The target is an IPT/TIG domain of human Plexin-A3: PTFDQVSPSRGPASGGTRLTISGSSLDAGSRVTVTVRDSECQFVRRDAKAIVCISPLSTLGPSQAPITLAIDRANISSPGLIYTYT

The starting design is a 92-residue helical minibinder: HSKLLSKKEAIAFMAEKGRQMLAAVEAGDEKAAWAAADQLDEVMDSPDLPASVTEAFRKFARKVYTNMGKHFNSGEPGEEKIMQAIDEVANA

In silico complex, binder last:
Amino acid sequence: PTFDQVSPSRGPASGGTRLTISGSSLDAGSRVTVTVRDSECQFVRRDAKAIVCISPLSTLGPSQAPITLAIDRANISSPGLIYTYT
Amino acid sequence: HSKLLSKKEAIAFMAEKGRQMLAAVEAGDEKAAWAAADQLDEVMDSPDLPASVTEAFRKFARKVYTNMGKHFNSGEPGEEKIMQAIDEVANA
């Protein structure tokens, strides 16, 4: 599995934005966890091309937060995707 | 038409969509739950809304949408926390 884009890439630091993370083979495995900095992005749904989740509250307020993805406890190599909290 | 929402009207719309999402959660109807969320996002993402309304919306959306996600994907009861979010926005 790979991922390469988040849409939207910016949003309020208070969270609550439905994020779409795009890539390939994203329906692989049994469990997916998306993390924005160190807070869980609450899973909504996924298919082979996308994962949808709810942006968490930013504990740092406005900031740039790396997105990480794990499937079945295996971290997927990150392309350096950043979600910008405004 | 969409440019004329007052703060009171925006709050009422959030509460109404919150009740629709709550009913969908109670019914186990995930499609209906996220359809109501889509309708809310379309209206409340308008740049014409005051900042205080937009901030209230995002706090509301974070609580409601997160609890819907937990409910439909992990089986957690979400109804009480969704009701709390509705009460908080309606009484703010």

The site spans two stretches of the target's strands, P12 with G16 to R18, and Q42 to R45, along with strand residue I54 and loop residues S14, G15 and L57. From binder helix 2, D38 and D41 form salt bridges with target R18, while W34 lies against target R18, V44 and I54. Along binder helix 3, R58, R62, Y65, T66, K70 and N73 reach across the site.

Structures and binding outcomes alike come from a prediction model, with no laboratory measurement behind them. Each candidate is built on the running best, initially the starting design, and its substitutions carry forward only if it ranks higher.

## Candidate 1: W34M/K70L

From what the model says, W34M/K70L likely diminishes binding greatly. Methionine replaces the broad ring covering target R18, V44 and I54, and leucine replaces a lysine resting on target Q42. No reliable pose emerges. Losing the ring is a plausible cause, but the two substitutions cannot be separated.

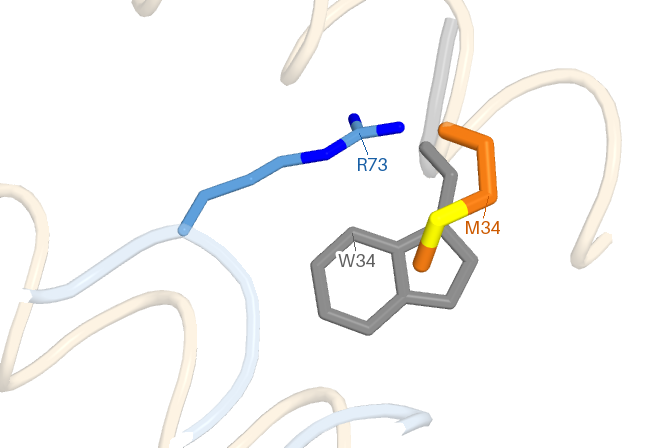
W34M near target R73, with the old binder laid onto the new pose (old side chain gray, new one orange, target residues blue). Throughout, dashed lines are the polar contacts of just the one model drawn; the text counts only contacts that most of the models share.

## Candidate 2: D41Q

With D41Q, the modelled complex seems far more loosely bound. Binder D41 pairs with target R18, and without it the model cannot place the binder confidently. Glutamine can form hydrogen bonds but is longer and uncharged, which suggests that the arginine needs a negative partner here.

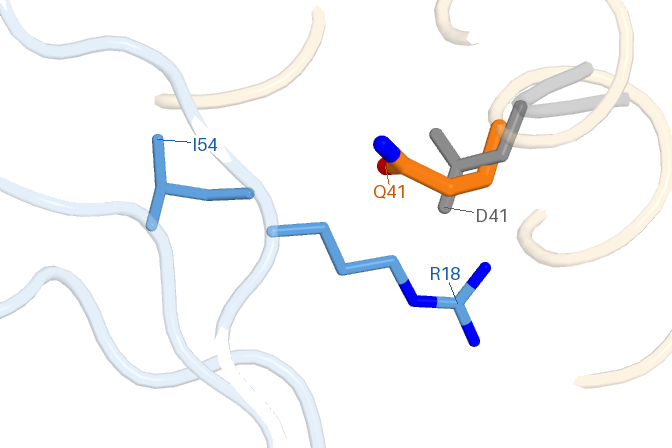
D41Q with target R18 and I54, the old binder overlaid on the new pose.

## Candidate 3: A37E/R62F

In the A37E/R62F variant, predicted recognition of the target is much poorer. Binder A37 only grazes target R18, so glutamate may crowd a spot already flanked by two aspartates. Phenylalanine, meanwhile, cannot supply the hydrogen bond from binder R62 to the target S14 backbone. The pose is uncertain, and either change could be responsible.

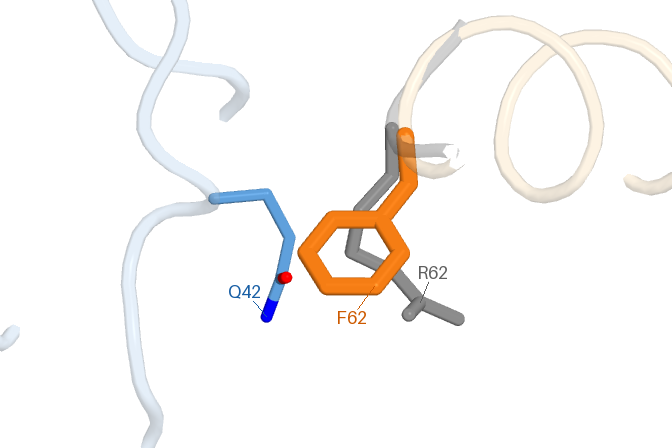
R62F with target Q42, the old binder overlaid on the new pose.

## Candidate 4: A61S

Predicted affinity for the target after A61S is sharply reduced. On helix 3, alanine just brushes target G16, whereas serine hydrogen-bonds to its backbone. The pose shifts, however: despite some new contacts, binder R58 leaves target P12, and binder R62 loses target S14 and G16. A new hydrogen bond can apparently cost more elsewhere than it returns.

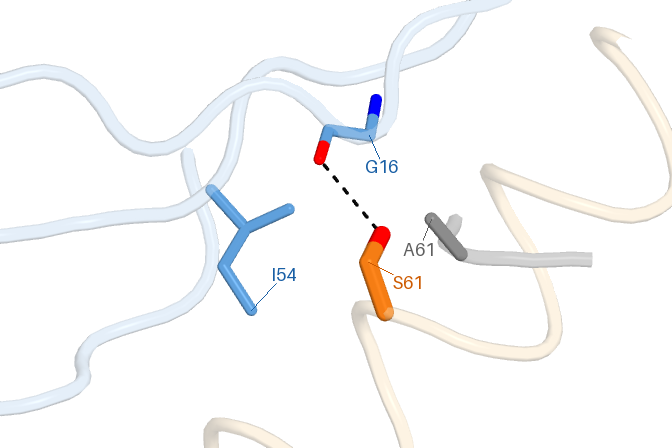
A61S with target G16 and I54.

## Candidate 5: R62I

When introduced into this binder, R62I is predicted to improve binding. Arginine bonds to the target S14 backbone and lies over G15, G16 and L57; isoleucine instead sits against target Q42 and I54. In the shifted pose, binder R58 takes over the backbone bond, binder T54 also bonds to target S14, and binder W34 reaches target R45, although binder N73 loses contacts.

A branched hydrophobic side chain seems to suit the strand surface, leaving neighbours to hold the loop. This becomes the running best.

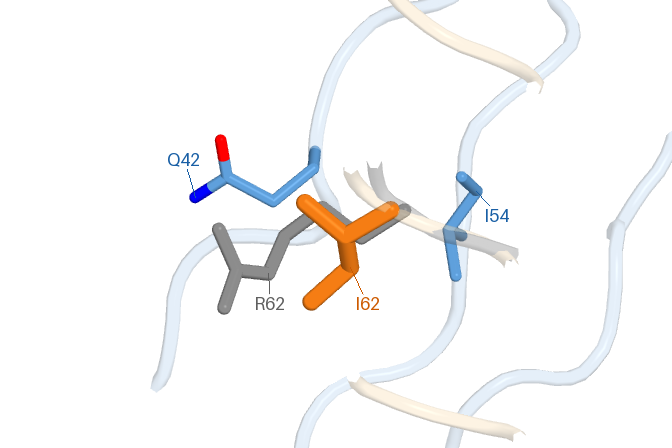
R62I with target Q42 and I54, the old binder overlaid on the new pose.

## Candidate 6: I62H

What I62H does, basically, is reduce predicted binding. Histidine leaves target Q42 and I54 for G15 and G16, and the pose moves again, breaking hydrogen bonds from binder A37 to target R18 and binder T54 to target S14. A flat, polar ring probably cannot reproduce isoleucine's fit, and I62 stays.

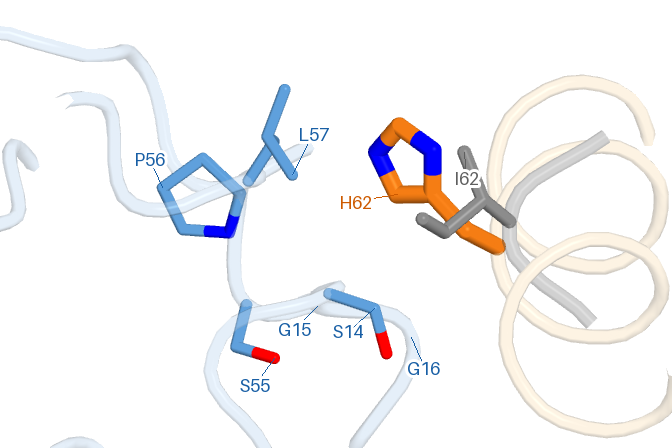
I62H with target S14 to G16 and S55 to L57, the old binder overlaid on the new pose.

## Candidate 7: T54Q/F57E

From what the model says, T54Q/F57E likely has little effect on binding. Glutamine touches target S14 without threonine's hydrogen bond, and glutamate gives up most of phenylalanine's contact with target G16. New packing of binder D45 on target P12 and binder A61 on target G16 may compensate. Neither substitution is kept.

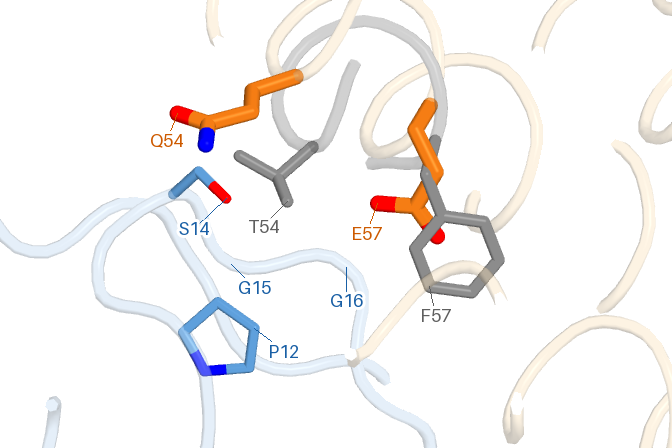
T54Q/F57E with target P12, S14, G15 and G16.

## Candidate 8: E55R/F57Y

With E55R/F57Y, the computed complex seems much more loosely bound. E55R reverses a charge at the fringe of target S14, while F57Y adds a hydroxyl to the ring lying on target G16. The model finds no dependable pose, so contacts cannot tell us which matters.

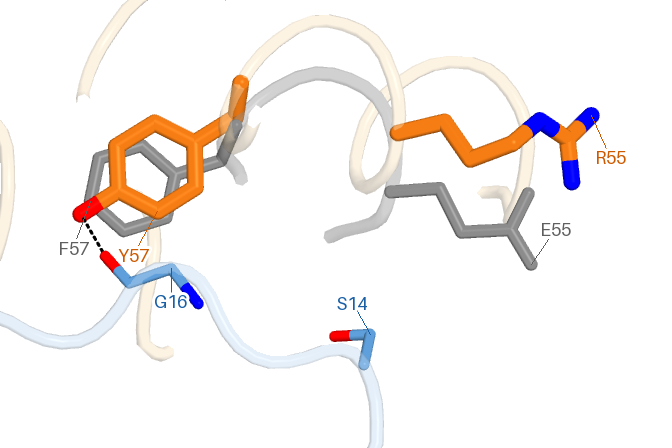
E55R/F57Y with target S14 and G16.

## Candidate 9: A37E/D41Q/R58T

In the A37E/D41Q/R58T variant, recognition of the target is expected to be far poorer. Two partners of target R18 change: binder A37, which bonds through its backbone, and the salt-bridging D41. Threonine is also probably too short to match binder R58 across target S14, G15, G16 and L57. The pose is unresolved, as with D41Q alone in the starting design.

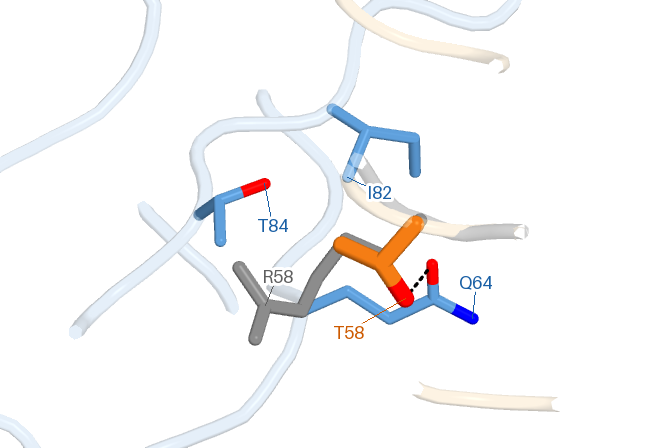
R58T with target Q64, I82 and T84, the old binder overlaid on the new pose.

## Candidate 10: E55G/Y65I

Computed affinity after E55G/Y65I is greatly reduced. Binder Y65 spans target R18 and I54, a reach isoleucine may lack. Binder E55 hardly meets target S14, but glycine tends to destabilize helices. Without a trustworthy pose, both explanations remain open.

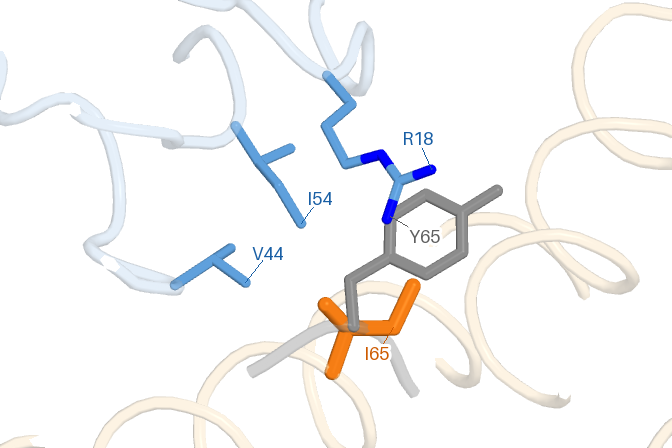
Y65I with target R18, V44 and I54.

## Candidate 11: W34Y/T54Q

When introduced into the running best, W34Y/T54Q severely impairs predicted binding. Tyrosine only skims target R18, V44 and R45, where tryptophan fits closely, and glutamine loses the hydrogen bond to target S14. Since T54Q is tolerated in candidate 7, suspicion falls on the smaller ring, though W34Y is not tested alone.

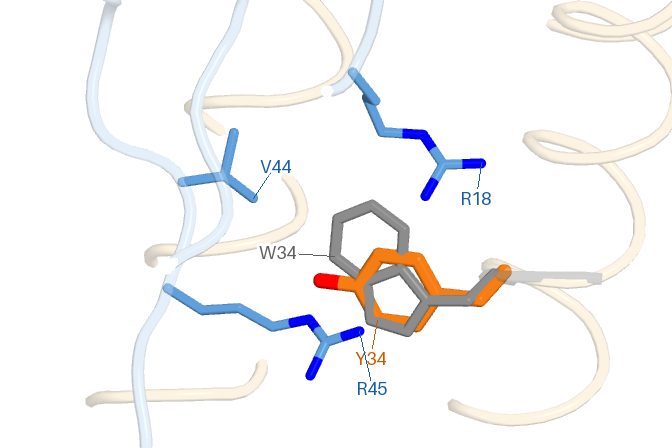
W34Y with target R18, V44 and R45.

## Candidate 12: R58Q/G69I

What R58Q/G69I does in the model is reduce binding drastically. It removes the arginine that bonds to the target S14 backbone and covers G15, G16 and L57. It also adds bulk where binder G69 approaches target V44. Lost reach or crowding could each explain the lack of a settled pose.

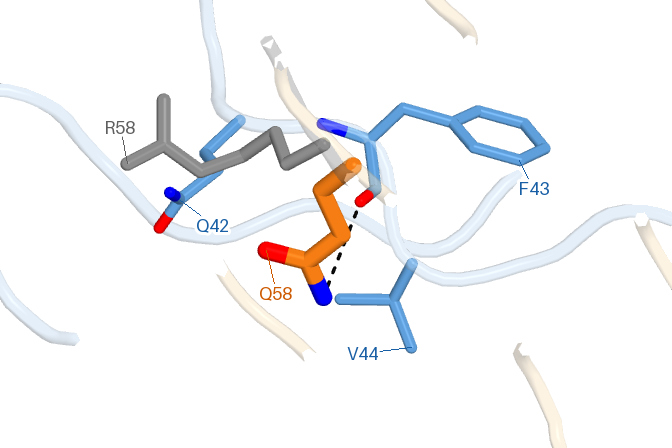
R58Q with target Q42, F43 and V44, the old binder overlaid on the new pose.

## Candidate 13: T54H/F57R

From what the model says, T54H/F57R likely enhances binding. Histidine keeps threonine's hydrogen bond to target S14 and adds packing there. Arginine preserves phenylalanine's contact with target G16 and also bonds to its backbone, while binder A61 settles against the same glycine.

Glycine leaves its backbone accessible, so this stretch plausibly suits side chains that both pack and donate hydrogen bonds. The pair shares the credit and joins R62I in the running best.

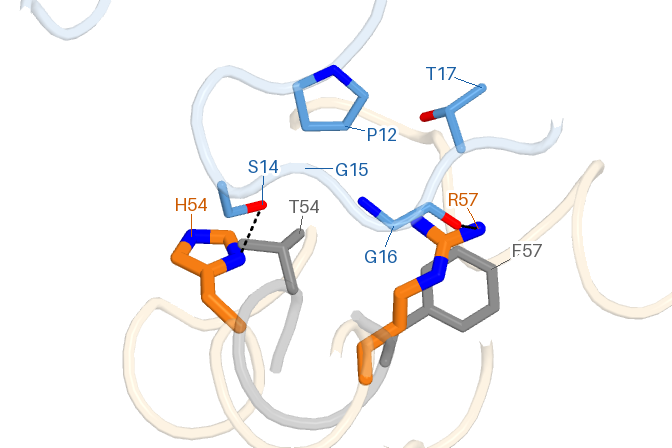
T54H/F57R with target P12 and S14 to T17.

## Candidate 14: A10Y/D45N/M83Q

With A10Y/D45N/M83Q, the modelled complex seems slightly more tightly bound. Binder positions 10 and 83, on helices 1 and 4, have no consistent target contact before or after. On helix 2, asparagine loses aspartate's hydrogen bond to target T17 and most of its packing. The contacts do not explain the small gain, but all three substitutions carry forward.

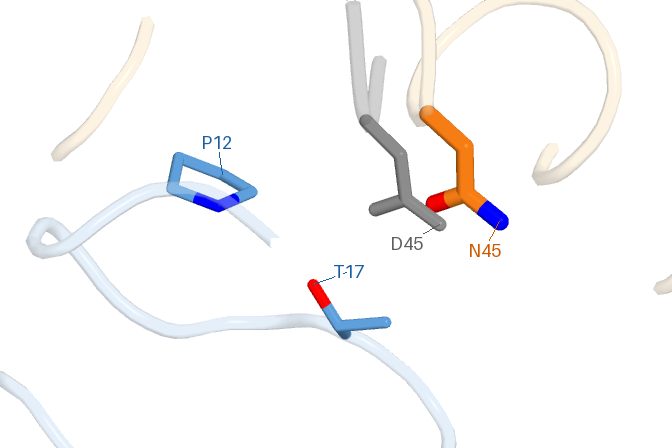
D45N with target P12 and T17.

## Candidate 15: S6T/R57Y

In the S6T/R57Y variant, predicted recognition is much poorer. Tyrosine loses arginine's bond to the target G16 backbone and scarcely reaches that residue. Although binder H54 gains contacts, binder R58 loses its bond to target S14 and its packing on target L57, and the salt bridge from binder E30 to target R45 breaks. Binder position 6 lies in a loop without lasting target contact, making R57Y the likelier cause.

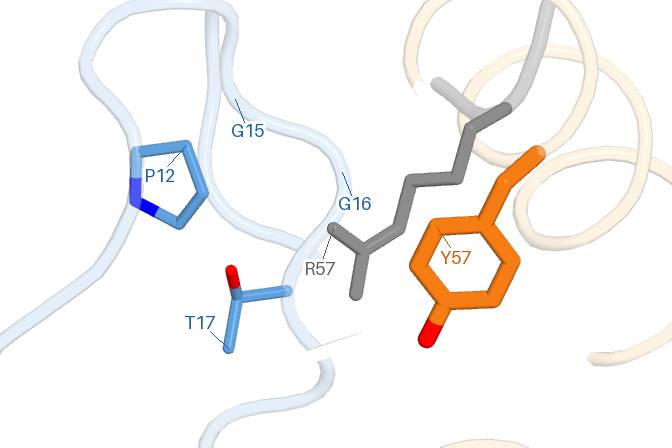
R57Y with target P12, G15, G16 and T17.

## Candidate 16: H54Q/R57K/A61T

Expected affinity after H54Q/R57K/A61T is essentially unchanged. Glutamine and lysine reproduce the bonds and packing at target S14 and G16, suggesting that other long donors can serve. Threonine trades alanine's packing for a bond to the target G16 backbone, and binder A37 loses its bond to target R18. Given candidate 4, a hydroxyl at binder position 61 seems to depend on its surroundings. The running best stays.

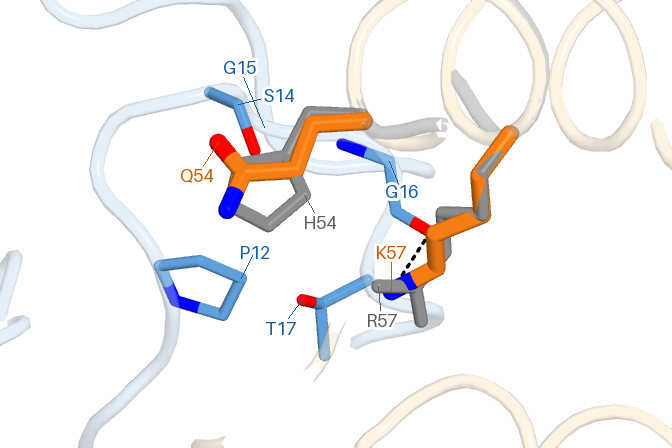
H54Q/R57K with target P12 and S14 to T17.

## Candidate 17: A37D/R57Y

When introduced into this binder, A37D/R57Y is predicted to impair binding severely. Aspartate adds bulk and charge where the binder A37 backbone bonds to target R18, and tyrosine again replaces the arginine holding target G16. No convincing pose results. Every candidate with tyrosine at binder position 57 fares badly, though always alongside another substitution.

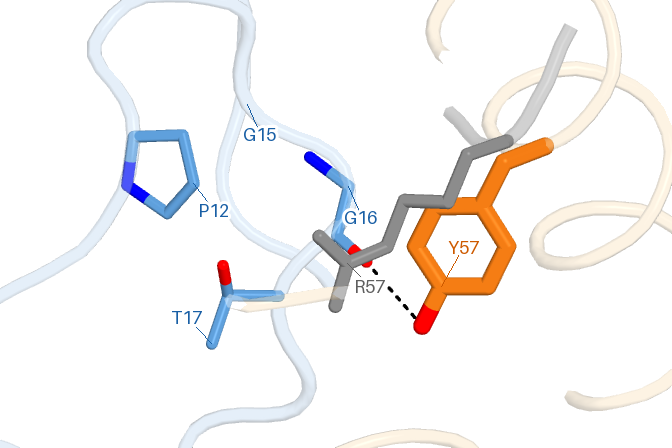
R57Y with target P12, G15, G16 and T17.

## Candidate 18: K70R

What K70R does, basically, is leave predicted binding about where it was. On helix 3, both lysine and arginine make only glancing contact with target V44. Exchanging positive side chains at the rim presumably changes little, and K70 is retained.

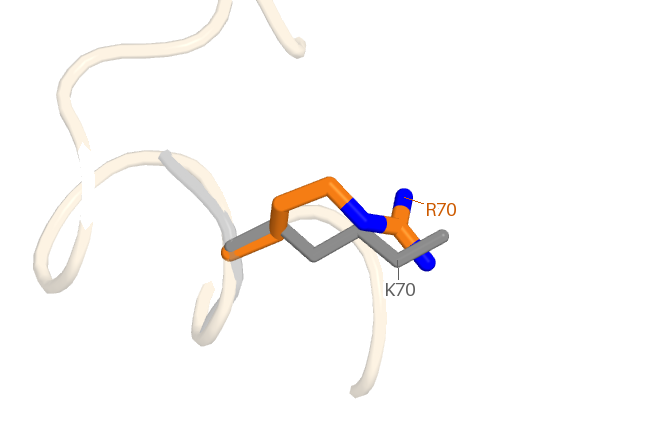
K70R, with no target residue close enough to draw.

## Candidate 19: N45T/Y65E

From what the model says, N45T/Y65E likely diminishes binding greatly. Threonine drops a marginal contact with target T17. Glutamate gains a salt bridge to target R18 and still touches I54, but gives up tyrosine's packing on target R18 and V44. Binder E30, A37 and R57 also lose their bonds to target R45, R18 and G16, respectively. The added charge pair apparently cannot replace a broad ring, although N45T may contribute. Neither substitution is kept.

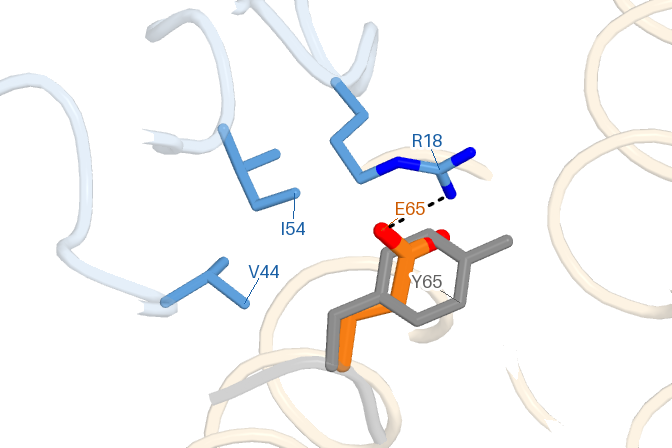
Y65E with target R18, V44 and I54.

## The resulting design

The overall best is candidate 14, which carries A10Y/D45N/T54H/F57R/R62I/M83Q. Its interface is confidently modelled, and its predicted binding is far better than that of the starting design.

Its sequence is: HSKLLSKKEYIAFMAEKGRQMLAAVEAGDEKAAWAAADQLDEVMNSPDLPASVHEARRKFAIKVYTNMGKHFNSGEPGEEKIQQAIDEVANA

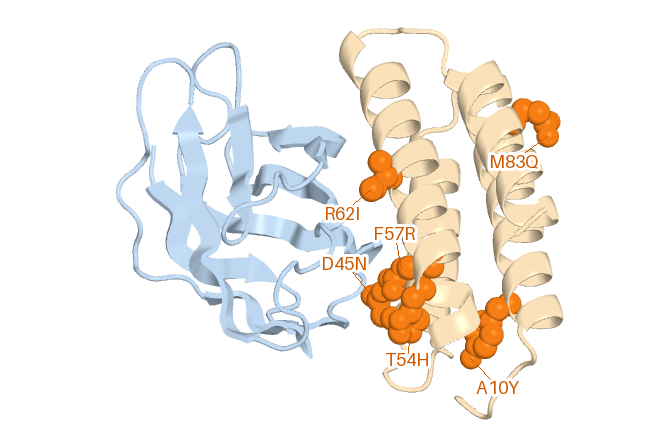
The whole final complex, with the target pale blue, the binder pale orange and side chains that differ from the start as orange spheres.

On binder helix 2, the predictions favor surrounding target R18 with aspartates at 38 and 41, a small alanine at 37 and a broad tryptophan at 34, while binder E30 pairs with target R45. On helix 3, they favor isoleucine at 62 against target Q42 and I54, supported by binder T66, and tyrosine at 65 across target R18, V44 and I54. For target S14 to G16, they favor side chains that both pack and donate hydrogen bonds: histidine at binder position 54 and arginines at 57 and 58. Glutamine at 54 and lysine at 57 do about as well when combined with threonine at 61.

The predictions argue against neutralizing binder D41, placing histidine at 62 or, in the starting context, placing serine at 61. With less certainty, because these changes come in combinations, they also disfavor shrinking binder W34, R58 or Y65, an acid at 37 and tyrosine at 57. Throughout, they favor a new polar contact only when the surrounding interface stays largely in place.